The starting design was an antibody Fv docked against an acetyltransferase domain containing protein, with VL making most of the contacts. The effects on binding described here, like the structures, come from computation rather than measurement.

Target: MKIIDASLVEIIDRCRELIDSAMSEAGLPNRRAVPDRSIYRILSEGTDSFGLIVEDQGKPIGFASVFVFTHQHSGETFAQNDAIYLAPEYRNTSIGGRLAVLAERKAIEAGAKFFLWDVPEDSPLAKALKKRVQGRKHLLFFKEL

Starting design: VH: QVQLTESGPGLVAPSQSLSITCTVSGFSLTKYGVHWVRQPPGKGLEWLVVIEKNGDEYYNSALKSRLSISKDNSKSQVFLKMNSLQTDDTAMYYCARLPVKYYWGQGTTLTVSS VL: DIELTQSPATLSVTPGDSVSLSCRASQSIDIDLHWYQQKSHESPRLLIKYAELLQSGIPSRFSGSGSGTDFTLSINSVETEDFGMYFCQQSDTSTYTFGGGTKLEIK

Computed backbone of the complex, before any changes:
């Protein structure tokens, strides 16, 4: 398996099936996931952003997208994952942890002092972060209206 | 477009000093550091020095006594000086933006010869 | 300064062969090891950052691995365009260093 540096637009273009799977898994079945390529291009131009693609024999099997921004409350530079997804058959491997470490290295390159991880509570990555992160933890509640 | 362009004297006599200028475009020297790297003919790459975005300078320890670096943020220029040149300082000299979104100049040749 | 030792100094291969290039650091540099390709009369080209992160536009036959002191660049099925010099570089400290290089040449 290989991890590849990529743009957010490259993720949209190459990872379509994975994006559809992620949206279906999040409780949006039968709905085509259509992230607006033009919106992501505009957001990338207005912020520092980057992506990572995970390939197995040339086939995308995971990705991460990250935005880098100045937080209004502190004036400090933060990174936050926009998305992070692995195909289910790859989740009990080292690849998720390696992807997270590389995302943090690239965030440091972009000038980030902090990384805000937004991941599903019961995911393997959330378990790894609970063990390794000494920082603050916050709860996010998703509520459909 | 990010570009780095080196300009230097080409030929210098032994014991003289080298001055090379790196002119950058497409980015600000207040946001990225610039490195100097040299390569003698037929040999490997040797990292020389960096001037970081905040002005901090870090030098190859073997060459530190002969090197200095400075910049002019408003002119988008970085300056390398090397004293007491010898014939083994003959090399291609590159300026580069490392490690963030790596960009290399095309290099400028320095020949140290009588 | 951290020394990087590349081996072998030269690899002679036929297109289609698979190869591995080694880089060893004099002390732990975590994953802060990068790989470059340089063809004759050209500036270096970044292939891999942080031991394993393949750069955009680099062919998938290139891969990297390692952490700490031992790092490997692998090329599956070498193509004629791959011949040239390969350098490793560390960024763990404020003073960077390059390895001595490995020449990949046609047999």
């Amino acid at each position: 398996m290989k991890i590849i540096d990529a743009s957010l637009v490259e993720i949209i273009d190459r990872c379509r099936e994975l994006i559809d799977s992620a949206m279906s898994e999040a409780g949006l079945p039968n709905r085509r996931a259509v992230p607006d390529r033009s919106i992501y291009r505009i957001l990338s131009e207005g912020t520092d952003s980057f992506g990572l693609i995970v390939e197995d024999q040339g086939k995308p099997i995971g990705f991460a997208s990250v935005f880098v921004f100045t937080h209004q409350h502190s004036g400090e530079t933060f990174a936050q994952n926009d998305a992070i997804y692995l195909a289910p058959e790859y989740r009990n491997t080292s690849i998720g942890g390696r992807l997270a470490v590389l995302a943090e290295r690239k965030a440091i390159e972009a000038g980030a002092k902090f990384f805000l991880w937004d991941v599903p509570e019961d995911s393997p990555l959330a378990k790894a972060l609970k063990k390794r992160v000494q920082g603050r933890k916050h709860l996010l509640f998703f509520k459909e209206l | 477009q990010v570009q780095l362009t080196e300009s230097g004297p080409g030929l210098v006599a032994p014991s003289q000093s080298l001055s090379i200028t790196c002119t950058v475009s497409g980015f600000s020297l207040t946001k990225y550091g610039v490195h100097w790297v040299r390569q003698p003919p037929g040999k490997g790459l040797e990292w020389l020095v960096v001037i970081e975005k905040n002005g901090d300078e870090y030098y190859n320890s073997a060459l530190k006594s002969r090197l200095s670096i400075s910049k002019d943020n408003s002119k988008s220029q970085v300056f390398l000086k090397m004293n007491s040149l010898q014939t083994d300082d003959t090399a291609m000299y590159y300026c580069a933006r490392l490690p963030v979104k790596y960009y290399w100049g095309q290099g400028t040749t320095l020949t140290v010869s009588s | 300064d951290i020394e990087l030792t590349q081996s072998p100094a030269t690899l002679s291969v036929t297109p289609g062969d698979s190869v591995s290039l080694s880089c060893r650091a004099s002390q732990s540099i975590d994953i802060d090891l990068h790989w470059y390709q340089q063809k004759s009369h050209e500036s270096p080209r970044l292939l891999i950052k942080y031991a394993e992160l393949l750069q955009s536009g680099i062919p998938s036959r290139f891969s990297g691995s390692g952490s700490g002191t031992d790092f490997t660049l692998s090329i599956n099925s070498v193509e004629t365009e791959d011949f040239g010099m390969y350098f490793c570089q560390q960024s763990d400290t404020s003073t960077y260093t390059f390895g001595g290089g490995t020449k990949l040449e046609i047999k």

Numbering runs sequentially along each chain rather than following an antibody scheme. Binder residues are marked VH or VL, and unmarked residues belong to the target.

CDR-L2 spanned a strand and a helix of the target. VL L54 formed backbone hydrogen bonds with I3 and D5 on the strand, while VL L53 nestled between that strand, L52 and the helical residues L102 and K106. VL Y50 lay along the helix and hydrogen-bonded to E109. Salt bridges joined VL E52 to R98, VL D30 and VL D32 to R105, and VL K49 to E109. VH contributed through V100, which rested against E109.

## Trial 1: VL position 54

The edit VL L54->N lowered predicted affinity. The leucine had leaned on I4 while its backbone paired with I3 and D5, but asparagine kept only the bond to D5. Nearby, VL L53 lost contact with L102, and VL S56 lost its hydrogen bond to E10. A nonpolar side chain against I4 probably helped hold this loop along the strand.

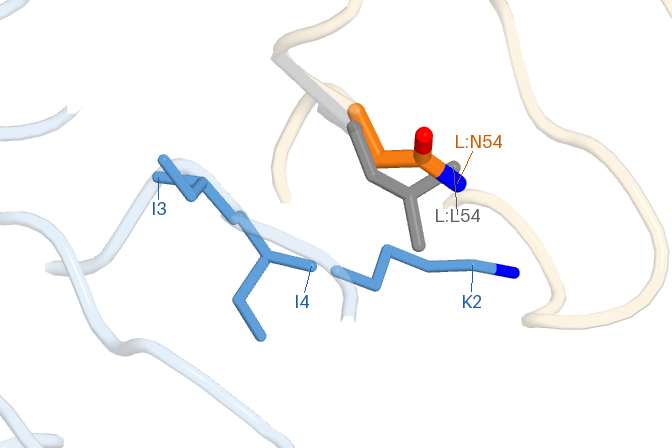
VL L54->N beside K2, I3 and I4, with the old side chain in gray, the new one in orange and target residues in blue. These views use one predicted model apiece and draw its polar contacts as dashes; the discussion ignores those that don't recur across predictions.

## Trial 2: VL position 31

With VL I31->W, computed binding went down sharply. This CDR-L1 isoleucine had rested against R105, between the two aspartates that paired with that arginine. The variant could not be placed reliably on the target, so the cause is uncertain, but the large indole ring may have crowded this cluster.

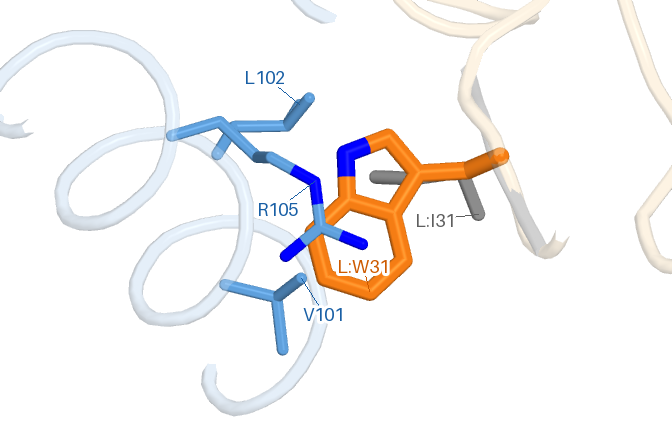
VL I31->W overlaid on the earlier pose, near V101, L102 and R105.

## Trial 3: VL position 31

VL I31->D underperformed badly in silico, and its docking was also uncertain. Another acid near R105 might look attractive, but it removed a nonpolar contact and put three aspartates in a row. Together with the tryptophan result, this suggested that the position suited a hydrophobic side chain of moderate size.

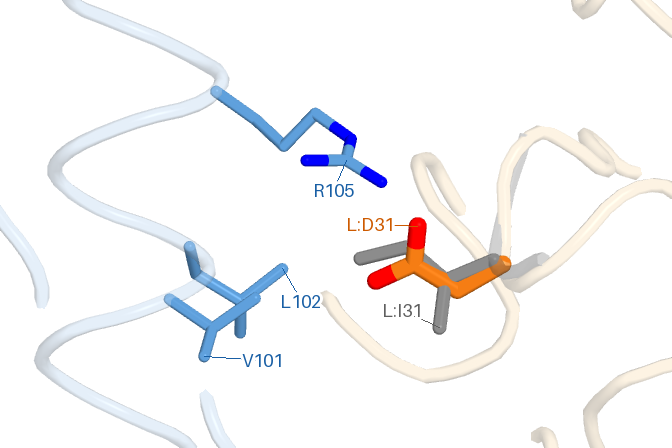
VL I31->D superimposed on the earlier pose, with V101, L102 and R105.

## Trial 4: VL position 52

After VL E52->D, predicted affinity fell steeply. The glutamate had formed a salt bridge with R98 and lain against L102, whereas the variant had no dependable binding geometry. Aspartate keeps the charge but is one methylene shorter, so it may have been unable to reach the arginine and cover the leucine.

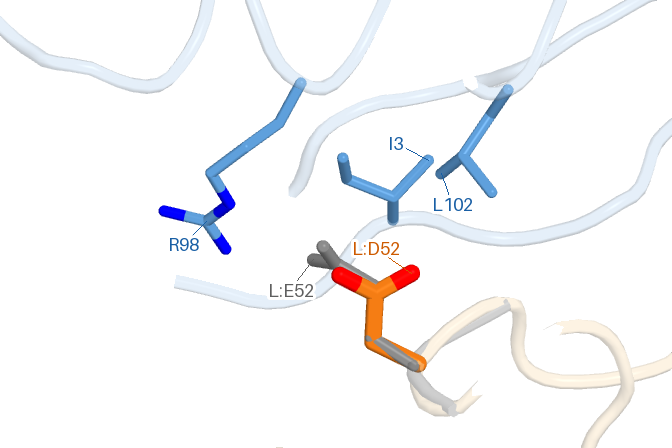
VL E52->D laid over the earlier pose, alongside I3, R98 and L102.

## Trial 5: VL position 53

VL L53->E was expected to reduce affinity greatly. The leucine had occupied the space between strand and helix, touching I3, I4, D5, L52, L102 and K106. No trustworthy complex emerged with glutamate. Burying a carboxylate among these largely nonpolar residues, close to the acidic D5, would probably cost more than K106 could repay.

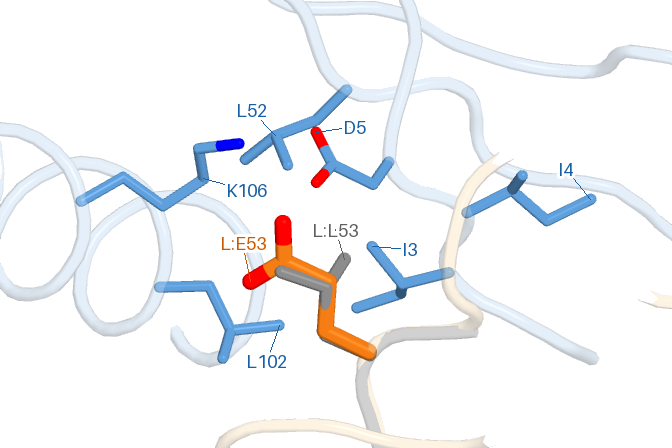
VL L53->E overlaid on the earlier pose, among I3, I4, D5, L52, L102 and K106.

## Trial 6: VL position 53

The edit VL L53->M also sent computed binding far down, and left the binder's placement in doubt. Methionine is hydrophobic and close to leucine in volume, but it is longer, unbranched and more flexible. The pocket around I3, L52 and L102 seemed to need leucine's shape as well as its nonpolar character.

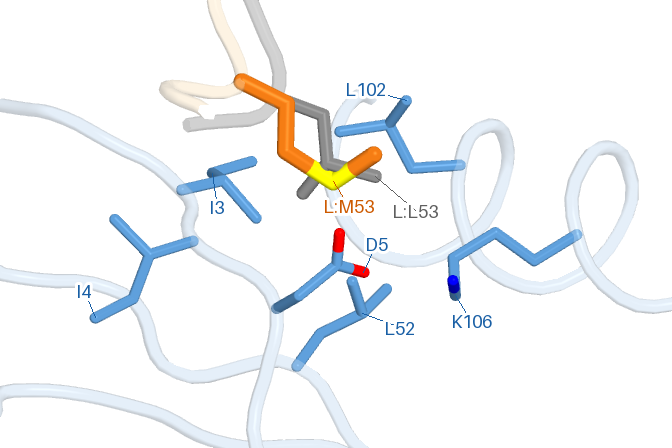
VL L53->M with I3, I4, D5, L52, L102 and K106.

## Trial 7: VL position 49

VL K49->N left predicted affinity about level, and the edit was not kept. The framework lysine had lain against E109 and formed a salt bridge with it, while asparagine made no lasting contact with the target. Elsewhere, VH Y32 gained a hydrogen bond to D48. Either the salt bridge was worth little or the new bond offset its loss.

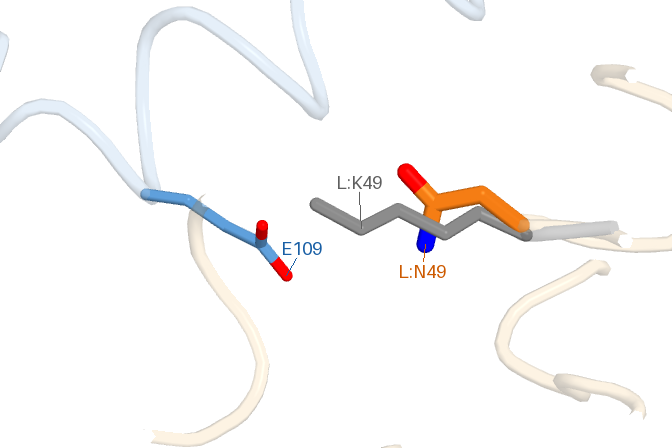
VL K49->N next to E109.

## Trial 8: VL position 32

With VL D32->F, the design underperformed by a wide margin in silico. The aspartate had been a salt-bridge partner of R105, and with phenylalanine the model settled on no clear arrangement. Aromatic rings can stack against arginine, but here the added bulk, the loss of a polar partner, or both apparently outweighed any such benefit.

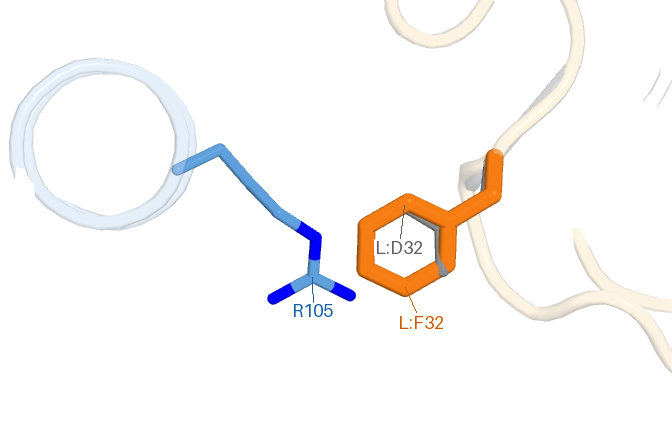
VL D32->F superimposed on the earlier pose, beside R105.

## Trial 9: VL positions 52 and 53

Made together, VL E52->M and VL L53->R caused a large fall in predicted affinity. The first removed the acid that paired with R98, and the second put a long, charged side chain where leucine had filled the pocket. Either could have done the damage, and with no credible docking their effects could not be separated.

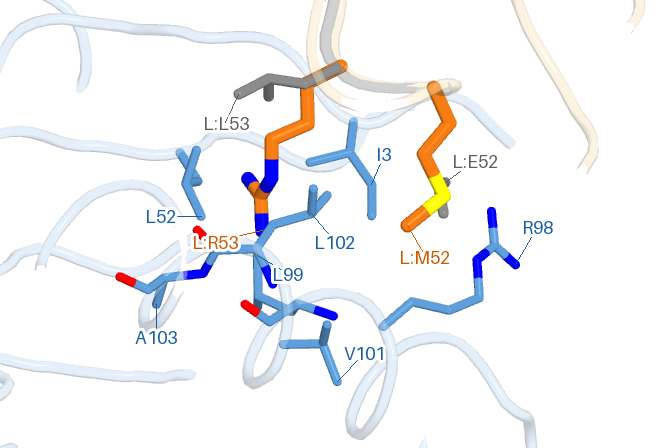
VL E52->M and VL L53->R laid over the earlier pose, with I3, L52, R98, L99, V101, L102 and A103.

## Trial 10: VH position 100 and VL position 53

Combining VH V100->Y with VL L53->I was expected to reduce affinity severely, and the complex could not be modelled with confidence. Tyrosine added bulk where valine had met E109. Isoleucine branches closer to the backbone than leucine and may have fitted the pocket poorly. That would agree with the earlier sensitivity of VL position 53, although neither edit was tried alone.

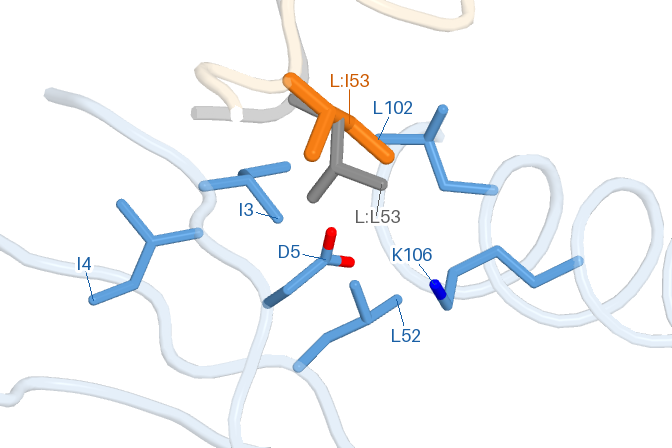
VL L53->I amid I3, I4, D5, L52, L102 and K106.

## Trial 11: VL position 56

For VL S56->T, computed binding was essentially unchanged, so serine stayed. The serine's hydrogen bond to E10 gave way to a glancing contact between threonine and D5, and VL L53 lost touch with L102. The bond to E10 appeared dispensable, at least when the replacement was small and neutral.

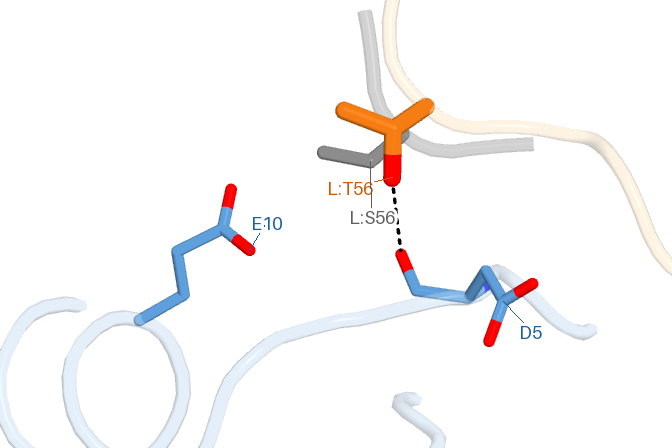
VL S56->T near D5 and E10.

## Trial 12: VH position 100

The edit VH V100->M raised predicted affinity, and the variant became the working design. From CDR-H3, valine had reached only E109, while methionine lay against both E109 and A110. VL I31 also picked up a contact with V101. The longer, flexible side chain probably helped by covering more nonpolar surface on the helix.

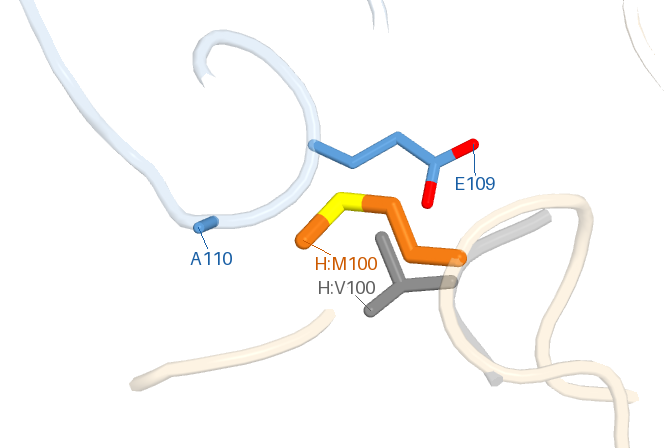
VH V100->M with E109 and A110.

## Trial 13: VL position 52

VL E52->V drove computed binding well below that of the working design, with no convincing fit to the target. Valine might have offered a nonpolar surface to L102, but it could not replace the salt bridge to R98. Since aspartate had also fared poorly, the position seemed to require both the charge and the reach of glutamate.

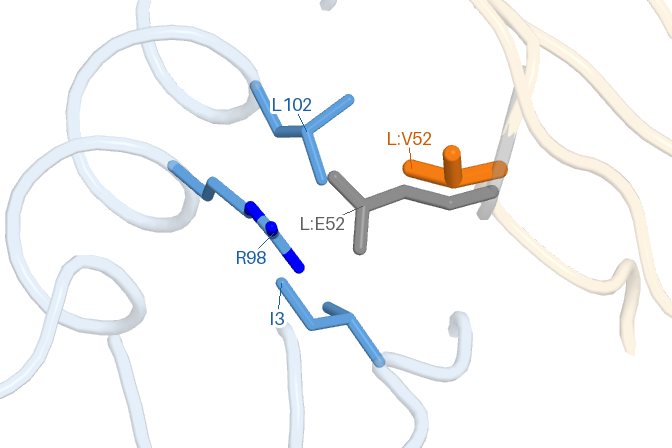
VL E52->V beside I3, R98 and L102.

## Trial 14: VL position 56

With VL S56->D, predicted affinity dropped heavily and the binding mode became uncertain. In the working design, the serine only grazed D5 and E10. Both are acidic, so an aspartate between them was probably repelled, which would explain why neutral threonine had been tolerated. Even a residue that contributes little can be costly to change.

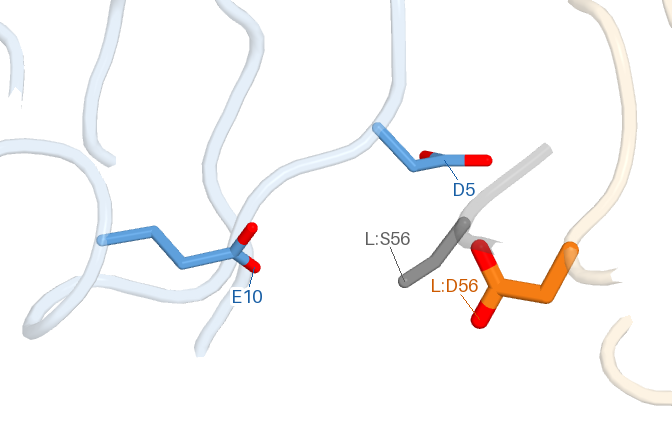
VL S56->D with D5 and E10.

## Trial 15: VL position 32

VL D32->N performed about as well as the working design in silico and was not carried forward. Aspartate had pressed against R105 and formed a salt bridge, whereas asparagine offered a hydrogen bond, and VL I31 lost its contact with V101. Set beside the phenylalanine result, this suggested that a small polar partner mattered more here than the charge itself.

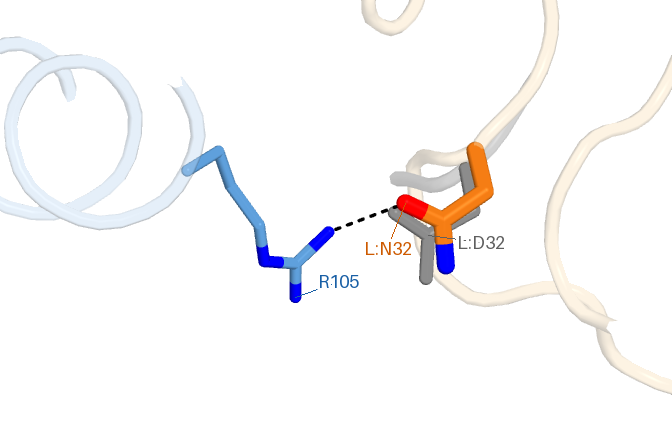
VL D32->N next to R105.

## Trial 16: VL position 54

Computed binding went up with VL L54->W, and the edit joined VH M100 in the working design. Tryptophan preserved the backbone hydrogen bonds to I3 and D5 and the contact with I4, and extended to K2. VL Q55 gained a hydrogen bond to D5, although VL E52 slipped away from L102. The broad ring probably covered more of the strand, where the small, polar asparagine had covered less.

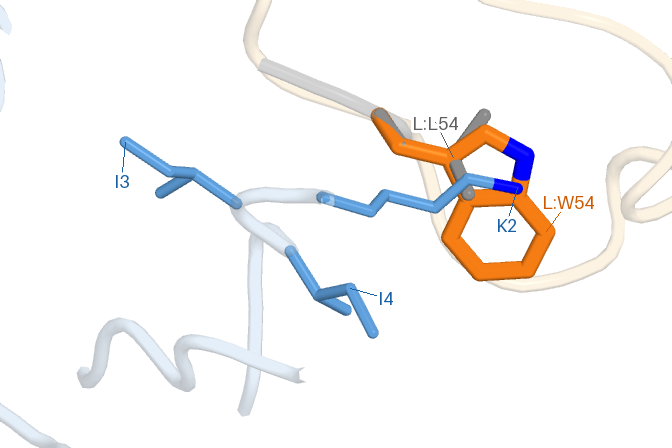
VL L54->W alongside K2, I3 and I4.

## Trial 17: VH positions 32 and 99

The pair VH Y32->K and VH P99->I was expected to enhance affinity, and both edits were kept. In the working design, the CDR-H1 tyrosine had rested on D48 and hydrogen-bonded to it, and lysine replaced this with a salt bridge. Isoleucine lay against E109 as proline had, and VL E52 regained its contact with L102. The new charge pair and a freer CDR-H3 backbone were both plausible causes, but the trial could not assign credit to either edit.

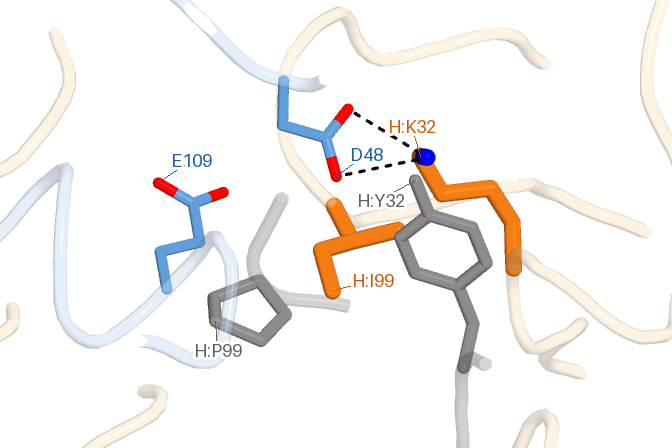
VH Y32->K and VH P99->I with D48 and E109.

## The final design

The best design came from trial 17 and carried VH Y32->K, VH P99->I, VH V100->M and VL L54->W. Its predicted affinity was far above that of the start, and its interface was modelled with confidence.

Final design: VH: QVQLTESGPGLVAPSQSLSITCTVSGFSLTKKGVHWVRQPPGKGLEWLVVIEKNGDEYYNSALKSRLSISKDNSKSQVFLKMNSLQTDDTAMYYCARLIMKYYWGQGTTLTVSS VL: DIELTQSPATLSVTPGDSVSLSCRASQSIDIDLHWYQQKSHESPRLLIKYAELWQSGIPSRFSGSGSGTDFTLSINSVETEDFGMYFCQQSDTSTYTFGGGTKLEIK

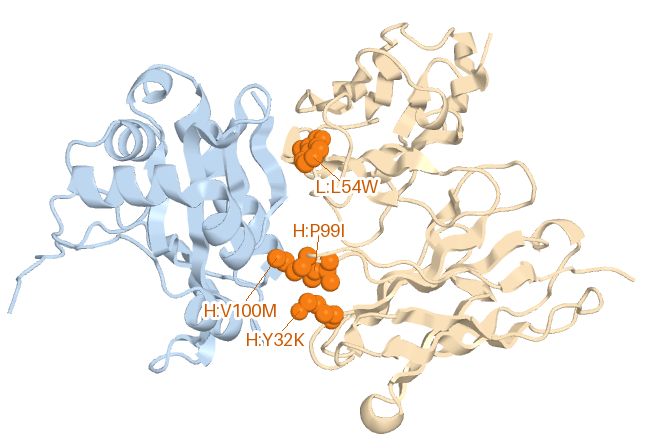
The whole final complex, with the target in pale blue, the binder in pale orange and side chains that differ from the start as orange spheres.

## What this target wants

The predictions favored an interface centered on CDR-L2. That meant leucine at VL 53 to fill the pocket between strand and helix, glutamate at VL 52 to reach R98, and a large hydrophobic residue, best tryptophan, at VL 54 to cover K2 and I4 while the backbone paired with the strand. VL Y50 and VL D30 held their contacts in the final design but were never varied.

Around R105, the models preferred isoleucine at VL 31 and a small polar residue, aspartate or asparagine, at VL 32. On VH, they favored methionine at 100 against E109 and A110, and lysine at 32 facing D48 in combination with isoleucine at 99. VL 49 tolerated losing its salt bridge, and VL 56 accepted either serine or threonine.

The predictions argued against reshaping or charging VL 53, shortening or neutralizing VL 52, and putting a small polar residue at VL 54. They also disfavored bulky aromatics at VL 31 or VL 32, an acid at VL 31, and a negative charge at VL 56, where the target already presents D5 and E10.